Student: The surface this antibody Fv covers is a patch of helices and adjoining loops on the arsenical resistance operon repressor.

The target sequence is: MKIVQILKALGDETRIRIINILRNGPLCVCEIESILEITQSNASRHLNKLMSANLVTYYKEAKYVYYKLNENILNEYSFIKNILEDELEKEEKLKFDYDILINYKEAGLTCETVTQVKDIINKIKSI

The starting Fv is: VH: QVQLVQSGAEVKKPGASVKVSCKAFGYTFTDYLIHWVRQAPGQGLEWVGWIAGLTGKTNYAQKFQGRVTMTRDTSISTAYMELSRLRSDDTAVYYCARLLRVGQGFGIWGQGTMVTVSS VL: DIQMTQSPSSVSASVGDRVTIACRASESVLFQLNWYQQRPGKAPQLLIYAAKKLASGVPSRFSGSGSGTDFTLTINSLQPEDFATYYCQQDYRLPWTFGGGTKLEIK

Computed backbone of the complex, before any changes:
């Protein structure tokens, strides 16, 4: 049952954290690892589970693989859009992750400059 | 008191170049992108591109690729947009703008710089 | 590029009226749709971001709705200062694009 697969995929702290930072566009694995402060193997395992539920897709550009939300599934299941729009910002951990992402993007950083994420995390923590 | 202040109006002939400046006040210039948006007289808004204050990285709309160059000088918190090989249809008000935050829209705009291209 | 289409291109209305402006994207932009007001000779001013969230200082008579491809700006009980041009803009995918504008004129 497809909706059960979706709910099971969303029912994980790490996978919800990934979904939360992908709602502003695609990210490469290095960016996901650094922003969420998780290992490459952990990120890859959860991305595979999200892809199996059709919540995330990927594409290759130059030497990087980028992951993004699958618009087709979001259009098919409107409750997912409601989660993305209204519900994730209610959680302090997800707000923290999203603030890191926003500061990262506002600085114009990319997969090539991902090593500077630590400075952003430290800046936000000092607030 | 976050503010973007642009250079004055310019009149140019076809084939020339123009360079518009945008000085930032009241925030850490290197924390944000500066976007450029133009508006021809009586027309709508058109996104030109952005420059990152921190890295100087740019992203241009395809329409302007090859004719636009964006630079910045972090020591004076100033962004620049240069448009070359001007045509009469480049006549527009050129705005610099900053997002409030990513995903929250252009909440901060410069006053605009009129660039007139006429023979 | 994501094409943004606004309708109507102009509206004549009276103070106190309710006005609805539509914006359609050529492909889904999820919720990343902003609305701007522009008075003659002035820079645009942000009204609404993320389809429905009011920018700071914007009166509650303004509201936004929609997601995906179809969006609406509603102005309840028009005031004299509301006569301006309104633009939608998507910030989902570069290049960011604006609608053609809707001019709201006093009848």
């Amino acid at each position: 049952m497809k909706i059960v697969q979706i709910l099971k995929a969303l029912g994980d702290e790490t996978r919800i954290r990934i979904i939360n930072i992908l709602r502003n566009g695609p990210l490469c694995v290095c960016e996901i690892e650094s922003i969420l402060e998780i290992t490459q193997s952990n990120a890859s395992r959860h991305l595979n589970k999200l892809m199996s539920a059709n919540l995330v897709t990927y594409y290759k550009e130059a030497k990087y693989v980028y992951y993004k939300l699958n618009e087709n599934i979001l259009n098919e299941y409107s409750f997912i859009k409601n989660i993305l729009e209204d519900e994730l910002e209610k959680e302090e951990k997800l707000k923290f992750d999203y603030d890191i992402l926003i500061n990262y993007k506002e600085a114009g950083l990319t997969c090539e400059t991902v090593t500077q994420v630590k400075d952003i995390i430290n800046k936000i923590k000092s607030i | 008191q976050v503010q973007l202040v642009q250079s004055g109006a310019e009149v140019k002939k076809p084939g020339a170049s123009v360079k518009v400046s945008c000085k930032a006040f009241g925030y850490t210039f290197t924390d944000y992108l500066i976007h450029w948006v133009r508006q021809a007289p009586g027309q709508g808004l058109e996104w030109v591109g952005w420059i990152a204050g921190l890295t100087g990285k740019t992203n241009y709309a395809q329409k302007f690729q090859g004719r636009v160059t964006m630079t910045r000088d972090t020591s004076i918190s100033t962004a620049y947009m240069e448009l070359s090989r001007l045509r009469s249809d480049d006549t527009a008000v050129y705005y610099c703008a900053r997002l409030l935050r990513v995903g929250q829209g252009f909440g901060i705009w410069g006053q605009g710089t009129m660039v007139t291209v006429s023979s | 590029d994501i094409q943004m289409t606004q309708s109507p291109s102009s509206v004549s209305a009276s103070v106190g009226d309710r006005v609805t402006i539509a914006c359609r994207a050529s492909e889904s932009v999820l919720f990343q749709l902003n609305w701007y007001q522009q008075r003659p000779g002035k820079a645009p001013q942000l009204l609404i971001y993320a389809a429905k969230k009011l920018a700071s200082g914007v009166p509650s008579r303004f509201s936004g709705s929609g997601s995906g491809t179809d969006f609406t700006l509603t102005i309840n009980s028009l005031q004299p200062e509301d006569f301006a041009t309104y633009y939608c803009q998507q910030d989902y995918r570069l290049p960011w694009t604006f609608g053609g504008g809707t001019k709201l004129e006093i009848k």

How do the two meet?

Tutor: All structures and binding outcomes here are computed predictions, with no experimental measurement behind them. Numbering runs sequentially along each chain. Heavy-chain Y32, L33, R101 and V102 gather around target E106, while heavy-chain D31 forms a salt bridge with target K123. Light-chain F31 and K52 meet the helix carrying target E85. This design is the reference until a mutant improves on it.

Student: What happens with heavy-chain L33D + light-chain F31K?

Tutor: Heavy-chain L33, in CDR-H1, rests against target E106 and shares a backbone hydrogen bond with it. Light-chain F31, in CDR-L1, lies across target K81, L84 and E85. Predicted binding is much weaker, and the mutant cannot be placed reliably on the target. Trading hydrophobic packing for charges is a plausible cause, but the two substitutions cannot be judged separately.

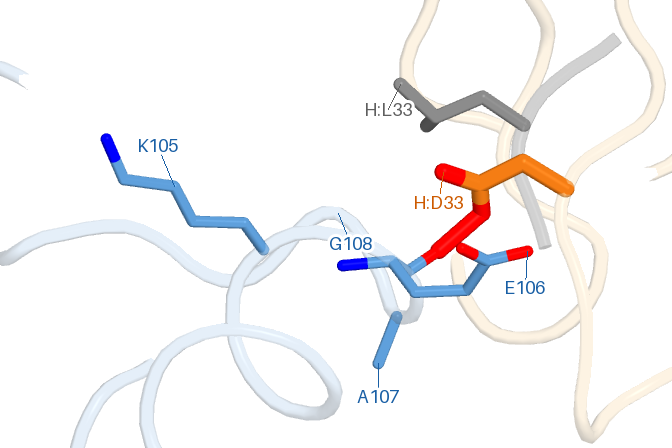
Heavy-chain L33D is shown with the old side chain gray, the new one orange, and target K105, E106, A107 and G108 blue. Only one of the repeated predictions is pictured each time, with dashes for its possible hydrogen bonds; a bond that most other predictions lack is treated as absent in the text.

Student: And light-chain Q32D + K53Y?

Tutor: Light-chain Q32 grazes target R23 and N24, and light-chain K53, in CDR-L2, just reaches target E85 and E89. This mutant has far weaker predicted binding. No trustworthy complex emerges, and such faint original contacts do not explain the size of the loss.

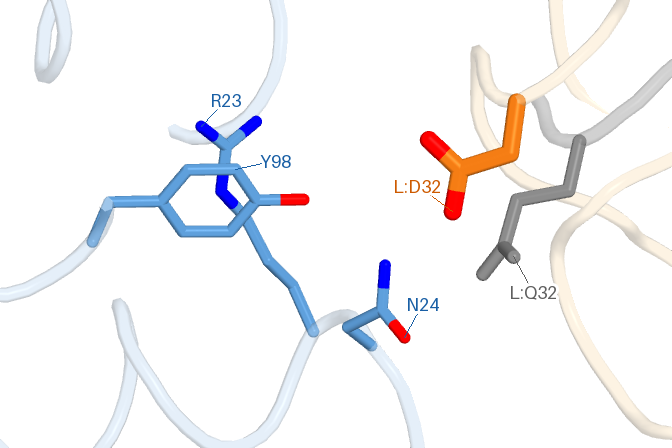
Light-chain Q32D appears beside target R23, N24 and Y98.

Student: How does light-chain S28R fare?

Tutor: This CDR-L1 serine brushes target E71. With arginine, predicted binding is weaker. Its placement is uncertain, so no salt bridge can be assumed. The long side chain may simply fit poorly where serine sits.

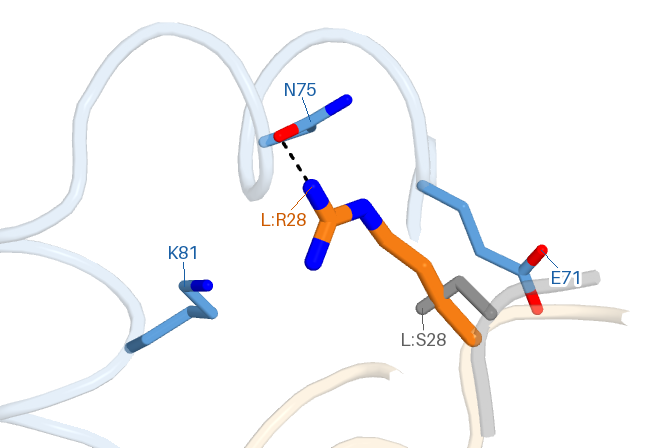
Light-chain S28R is drawn with target E71, N75 and K81.

Student: What about light-chain R93M?

Tutor: The arginine, in CDR-L3, has no lasting contact with the target. Predicted binding is stronger, and this mutant becomes the reference. Methionine settles against target P26, suggesting that a flexible nonpolar side chain suits the proline ring. Light-chain L30 and Y92 also gain packing against target R23 and N24, respectively, while heavy-chain R101 loses its packing against target E106.

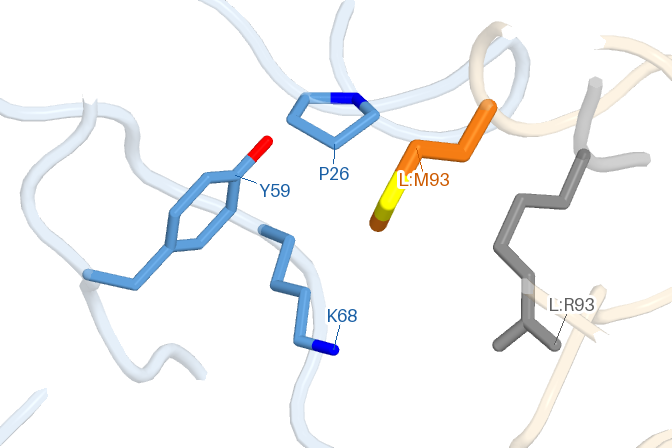
Light-chain R93M is shown near target P26, Y59 and K68.

Student: With that methionine carried forward, what does heavy-chain L33Y do?

Tutor: The leucine leans on target E106 in the reference. Tyrosine makes predicted binding much weaker. There is no dependable bound arrangement to inspect, though a rigid ring may be too bulky so near the target backbone.

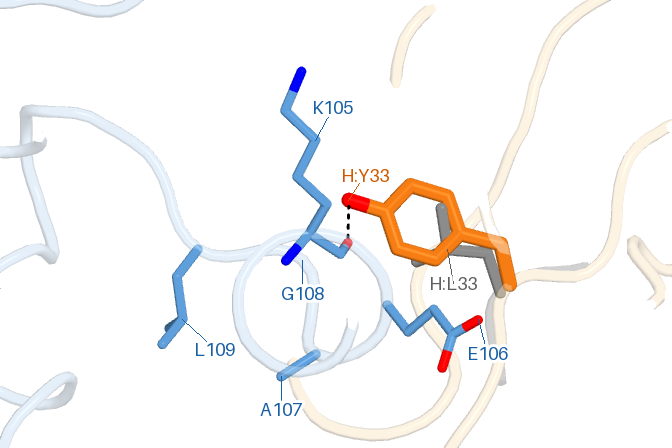
Heavy-chain L33Y appears with target residues K105 through L109.

Student: And heavy-chain R101G?

Tutor: This CDR-H3 arginine now only skims target D99, I102, N103 and E106. Predicted binding becomes weaker. Glycine holds no consistent contact, although heavy-chain T55 gains packing with target A107, and light-chain Q32 with target N24. Removing the side chain may leave the loop too flexible.

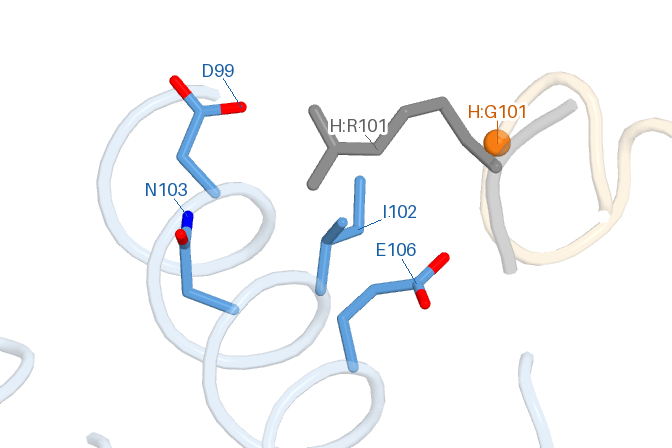
Heavy-chain R101G is drawn with target D99, I102, N103 and E106.

Student: What if the substitution is heavy-chain R101E?

Tutor: That reverses the charge of the same arginine, at the edge of target D99 and E106. Predicted binding is about unchanged, so the reference stays. Glutamate lightly touches target I102 and E106. Heavy-chain T55 gains packing with target A107, while light-chain L30 loses it with target R23. A positive charge seems unnecessary here.

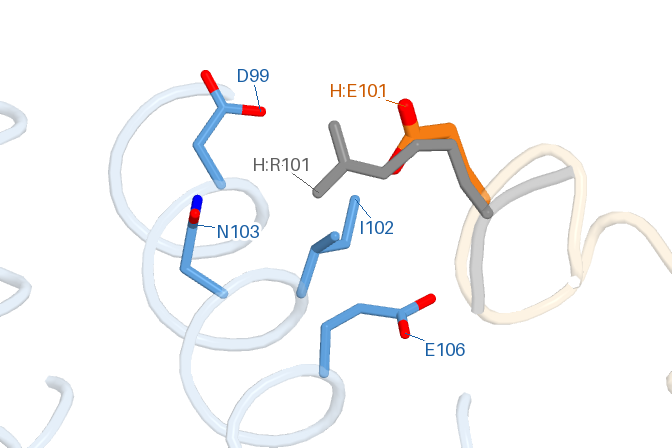
Heavy-chain R101E is shown beside target D99, I102, N103 and E106.

Student: How about heavy-chain R101K + light-chain K53V?

Tutor: The arginine has those same glancing contacts, and light-chain K53 only grazes target E89. The pair gives weaker predicted binding. The new lysine just reaches target E106, and the valine keeps no stable contact. Losing peripheral interactions might matter, but either substitution could be responsible.

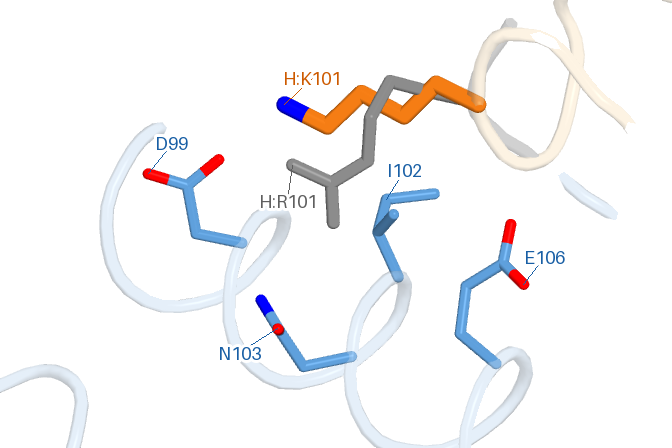
Heavy-chain R101K appears with target D99, I102, N103 and E106.

Student: What comes of heavy-chain R101F + V102W?

Tutor: Next to the loosely engaged arginine, heavy-chain V102 nestles against target I102, K105 and E106, with a backbone hydrogen bond to the last. Predicted binding stays about level, and the reference is kept. Phenylalanine meets target I102, and tryptophan spans target N24, I102 and K105. Light-chain Q32 gains packing and a hydrogen bond with target N24. However, the valine's interactions with target E106 disappear, as does light-chain L30's packing with target R23, so gains and losses may cancel.

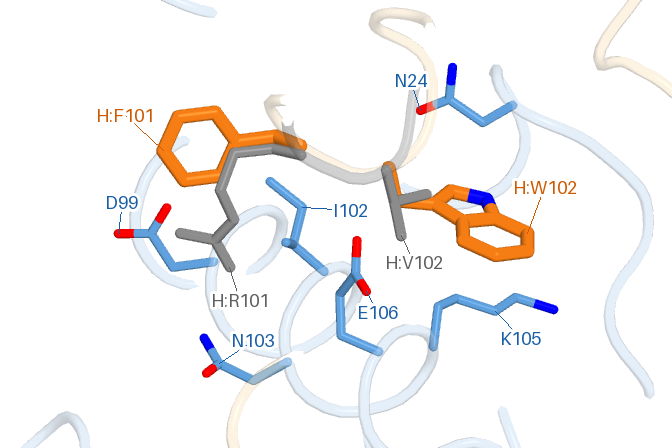
Heavy-chain R101F + V102W is drawn with target residues including N24, I102, K105 and E106.

Student: And heavy-chain L33W?

Tutor: This again replaces the leucine resting on target E106. Predicted binding is weaker. Tryptophan nevertheless lies against target K105, E106 and G108 and hydrogen bonds to the backbone of the first two, so the contacts alone do not explain it. Together with tyrosine, it suggests that accommodating an aromatic ring here has a cost.

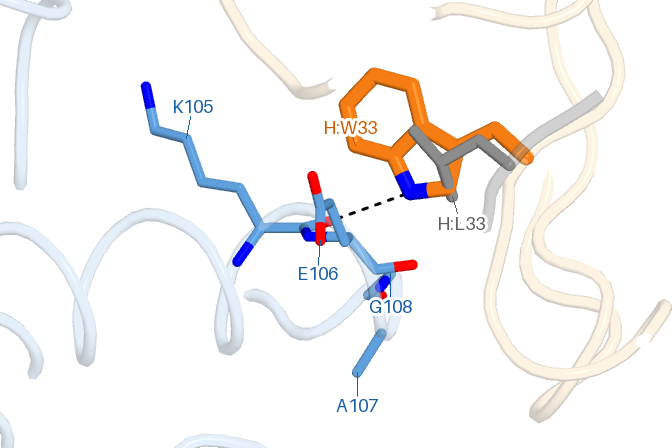
Heavy-chain L33W is shown with target K105, E106, A107 and G108.

Student: What does light-chain F31E do?

Tutor: The phenylalanine covers target K81, L84 and E85. Replacing it leaves predicted binding weaker. Glutamate keeps only the packing with target E85, bringing two negative charges together. Repulsion and lost nonpolar contact probably outweigh the packing that heavy-chain R101 regains with target E106.

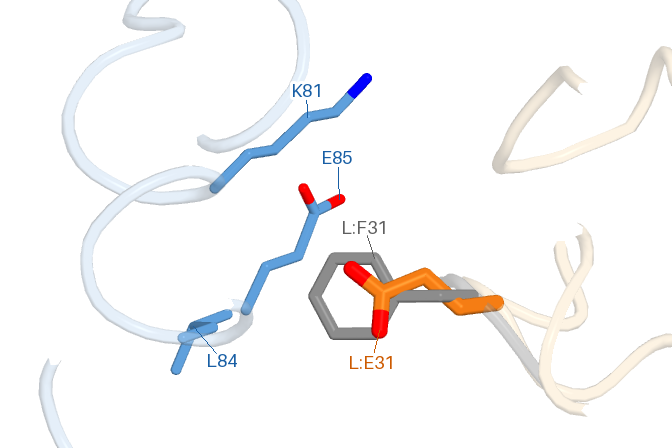
Light-chain F31E appears beside target K81, L84 and E85.

Student: How does heavy-chain R101N + light-chain L30Y compare?

Tutor: The arginine skims the helix around target I102, while light-chain L30, in CDR-L1, sits against target R23 and L69. Predicted binding is far weaker, with no reliable model of the complex. Since the arginine can be replaced by glutamate without loss, crowding by tyrosine is a reasonable suspicion, but no mutant isolates it.

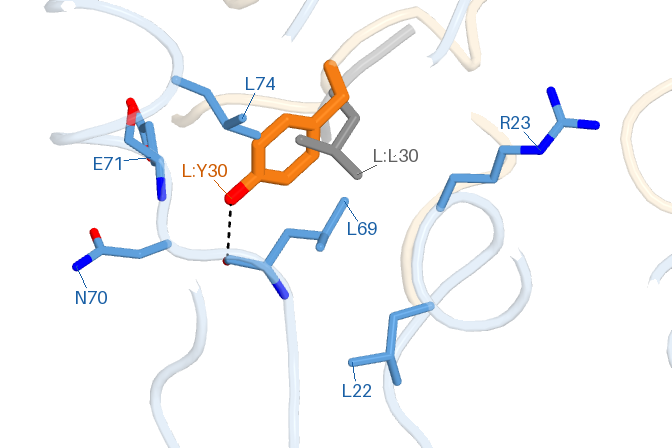
Light-chain L30Y is drawn among target residues including R23, L69, E71 and L74.

Student: What about heavy-chain G103S?

Tutor: This CDR-H3 glycine makes only faint contact with target N24. The mutant shows weaker predicted binding, even though serine forms a hydrogen bond to that asparagine. The contacts offer no explanation; perhaps the loop needs a backbone shape that glycine adopts more easily.

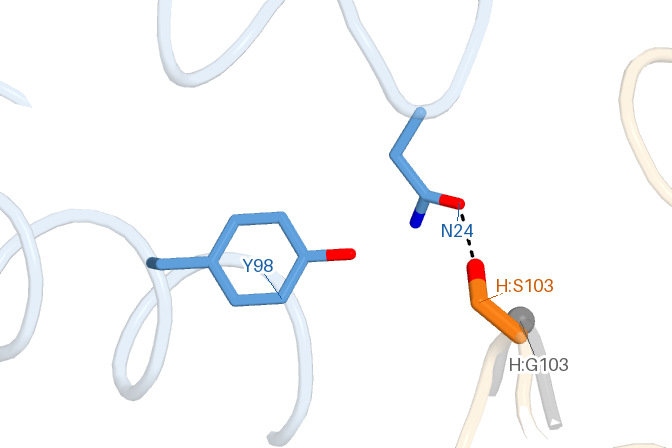
Heavy-chain G103S is shown near target N24 and Y98.

Student: And heavy-chain K57N + R101E?

Tutor: Heavy-chain K57, in CDR-H2, forms a salt bridge with target E112, and the arginine brushes target D99, I102, N103 and E106. Predicted binding is much stronger, making this the new reference. Asparagine fits against target G108 and hydrogen bonds to its backbone, while glutamate only grazes target I102 and E106. Heavy-chain T55 again gains packing with target A107, and light-chain L30 loses it with target R23. Because heavy-chain R101E alone changes little, the asparagine probably supplies the gain, at least alongside that glutamate. A short amide seems well suited to backbone left accessible by glycine.

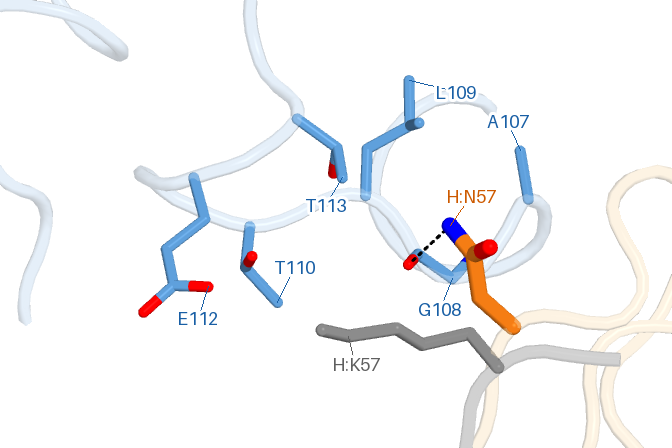
Heavy-chain K57N appears with target residues including A107, G108, L109 and E112.

Student: Which design comes out best overall?

Tutor: The one carrying heavy-chain K57N + R101E and light-chain R93M. Its predicted binding is much stronger than that of the start, and its interface is modelled with moderate confidence.

Its sequence is: VH: QVQLVQSGAEVKKPGASVKVSCKAFGYTFTDYLIHWVRQAPGQGLEWVGWIAGLTGNTNYAQKFQGRVTMTRDTSISTAYMELSRLRSDDTAVYYCARLLEVGQGFGIWGQGTMVTVSS VL: DIQMTQSPSSVSASVGDRVTIACRASESVLFQLNWYQQRPGKAPQLLIYAAKKLASGVPSRFSGSGSGTDFTLTINSLQPEDFATYYCQQDYMLPWTFGGGTKLEIK

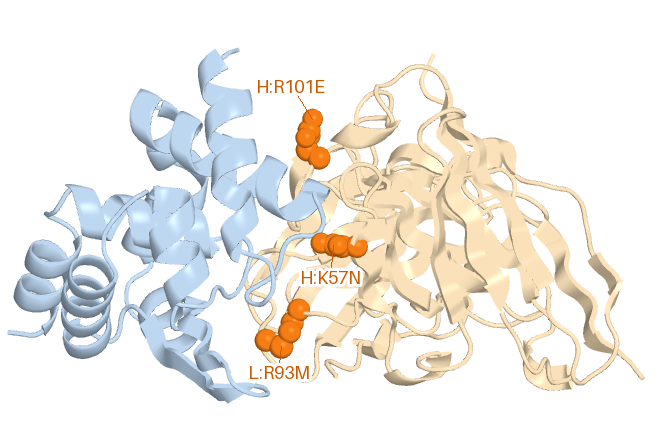
The whole final complex shows the target in pale blue, the binder in pale orange, and the side chains that differ from the start as orange spheres.

Student: So what does this target want from a binder?

Tutor: The predictions favor short polar side chains at heavy-chain T55 and N57, hydrogen bonding to the backbone of target A107 and G108. Around target E106, they favor packing from heavy-chain Y32 and the aliphatic L33 and V102. Heavy-chain position 101 accepts either charge.

Target P26 suits light-chain M93 and Y92, and target K81 and E85 suit the aromatic light-chain F31. Light-chain S28 and L30 fit against target E71, and light-chain Q32 hydrogen bonds to target N24. Salt bridges join heavy-chain D31 to target K123 and light-chain K52 to target E85.

The predictions argue against aromatics at heavy-chain position 33, glycine at 101 and serine at 103, and against arginine at light-chain position 28 or glutamate at 31. They favor side chains that fit the local surface, since extra contacts alone do not ensure stronger predicted binding.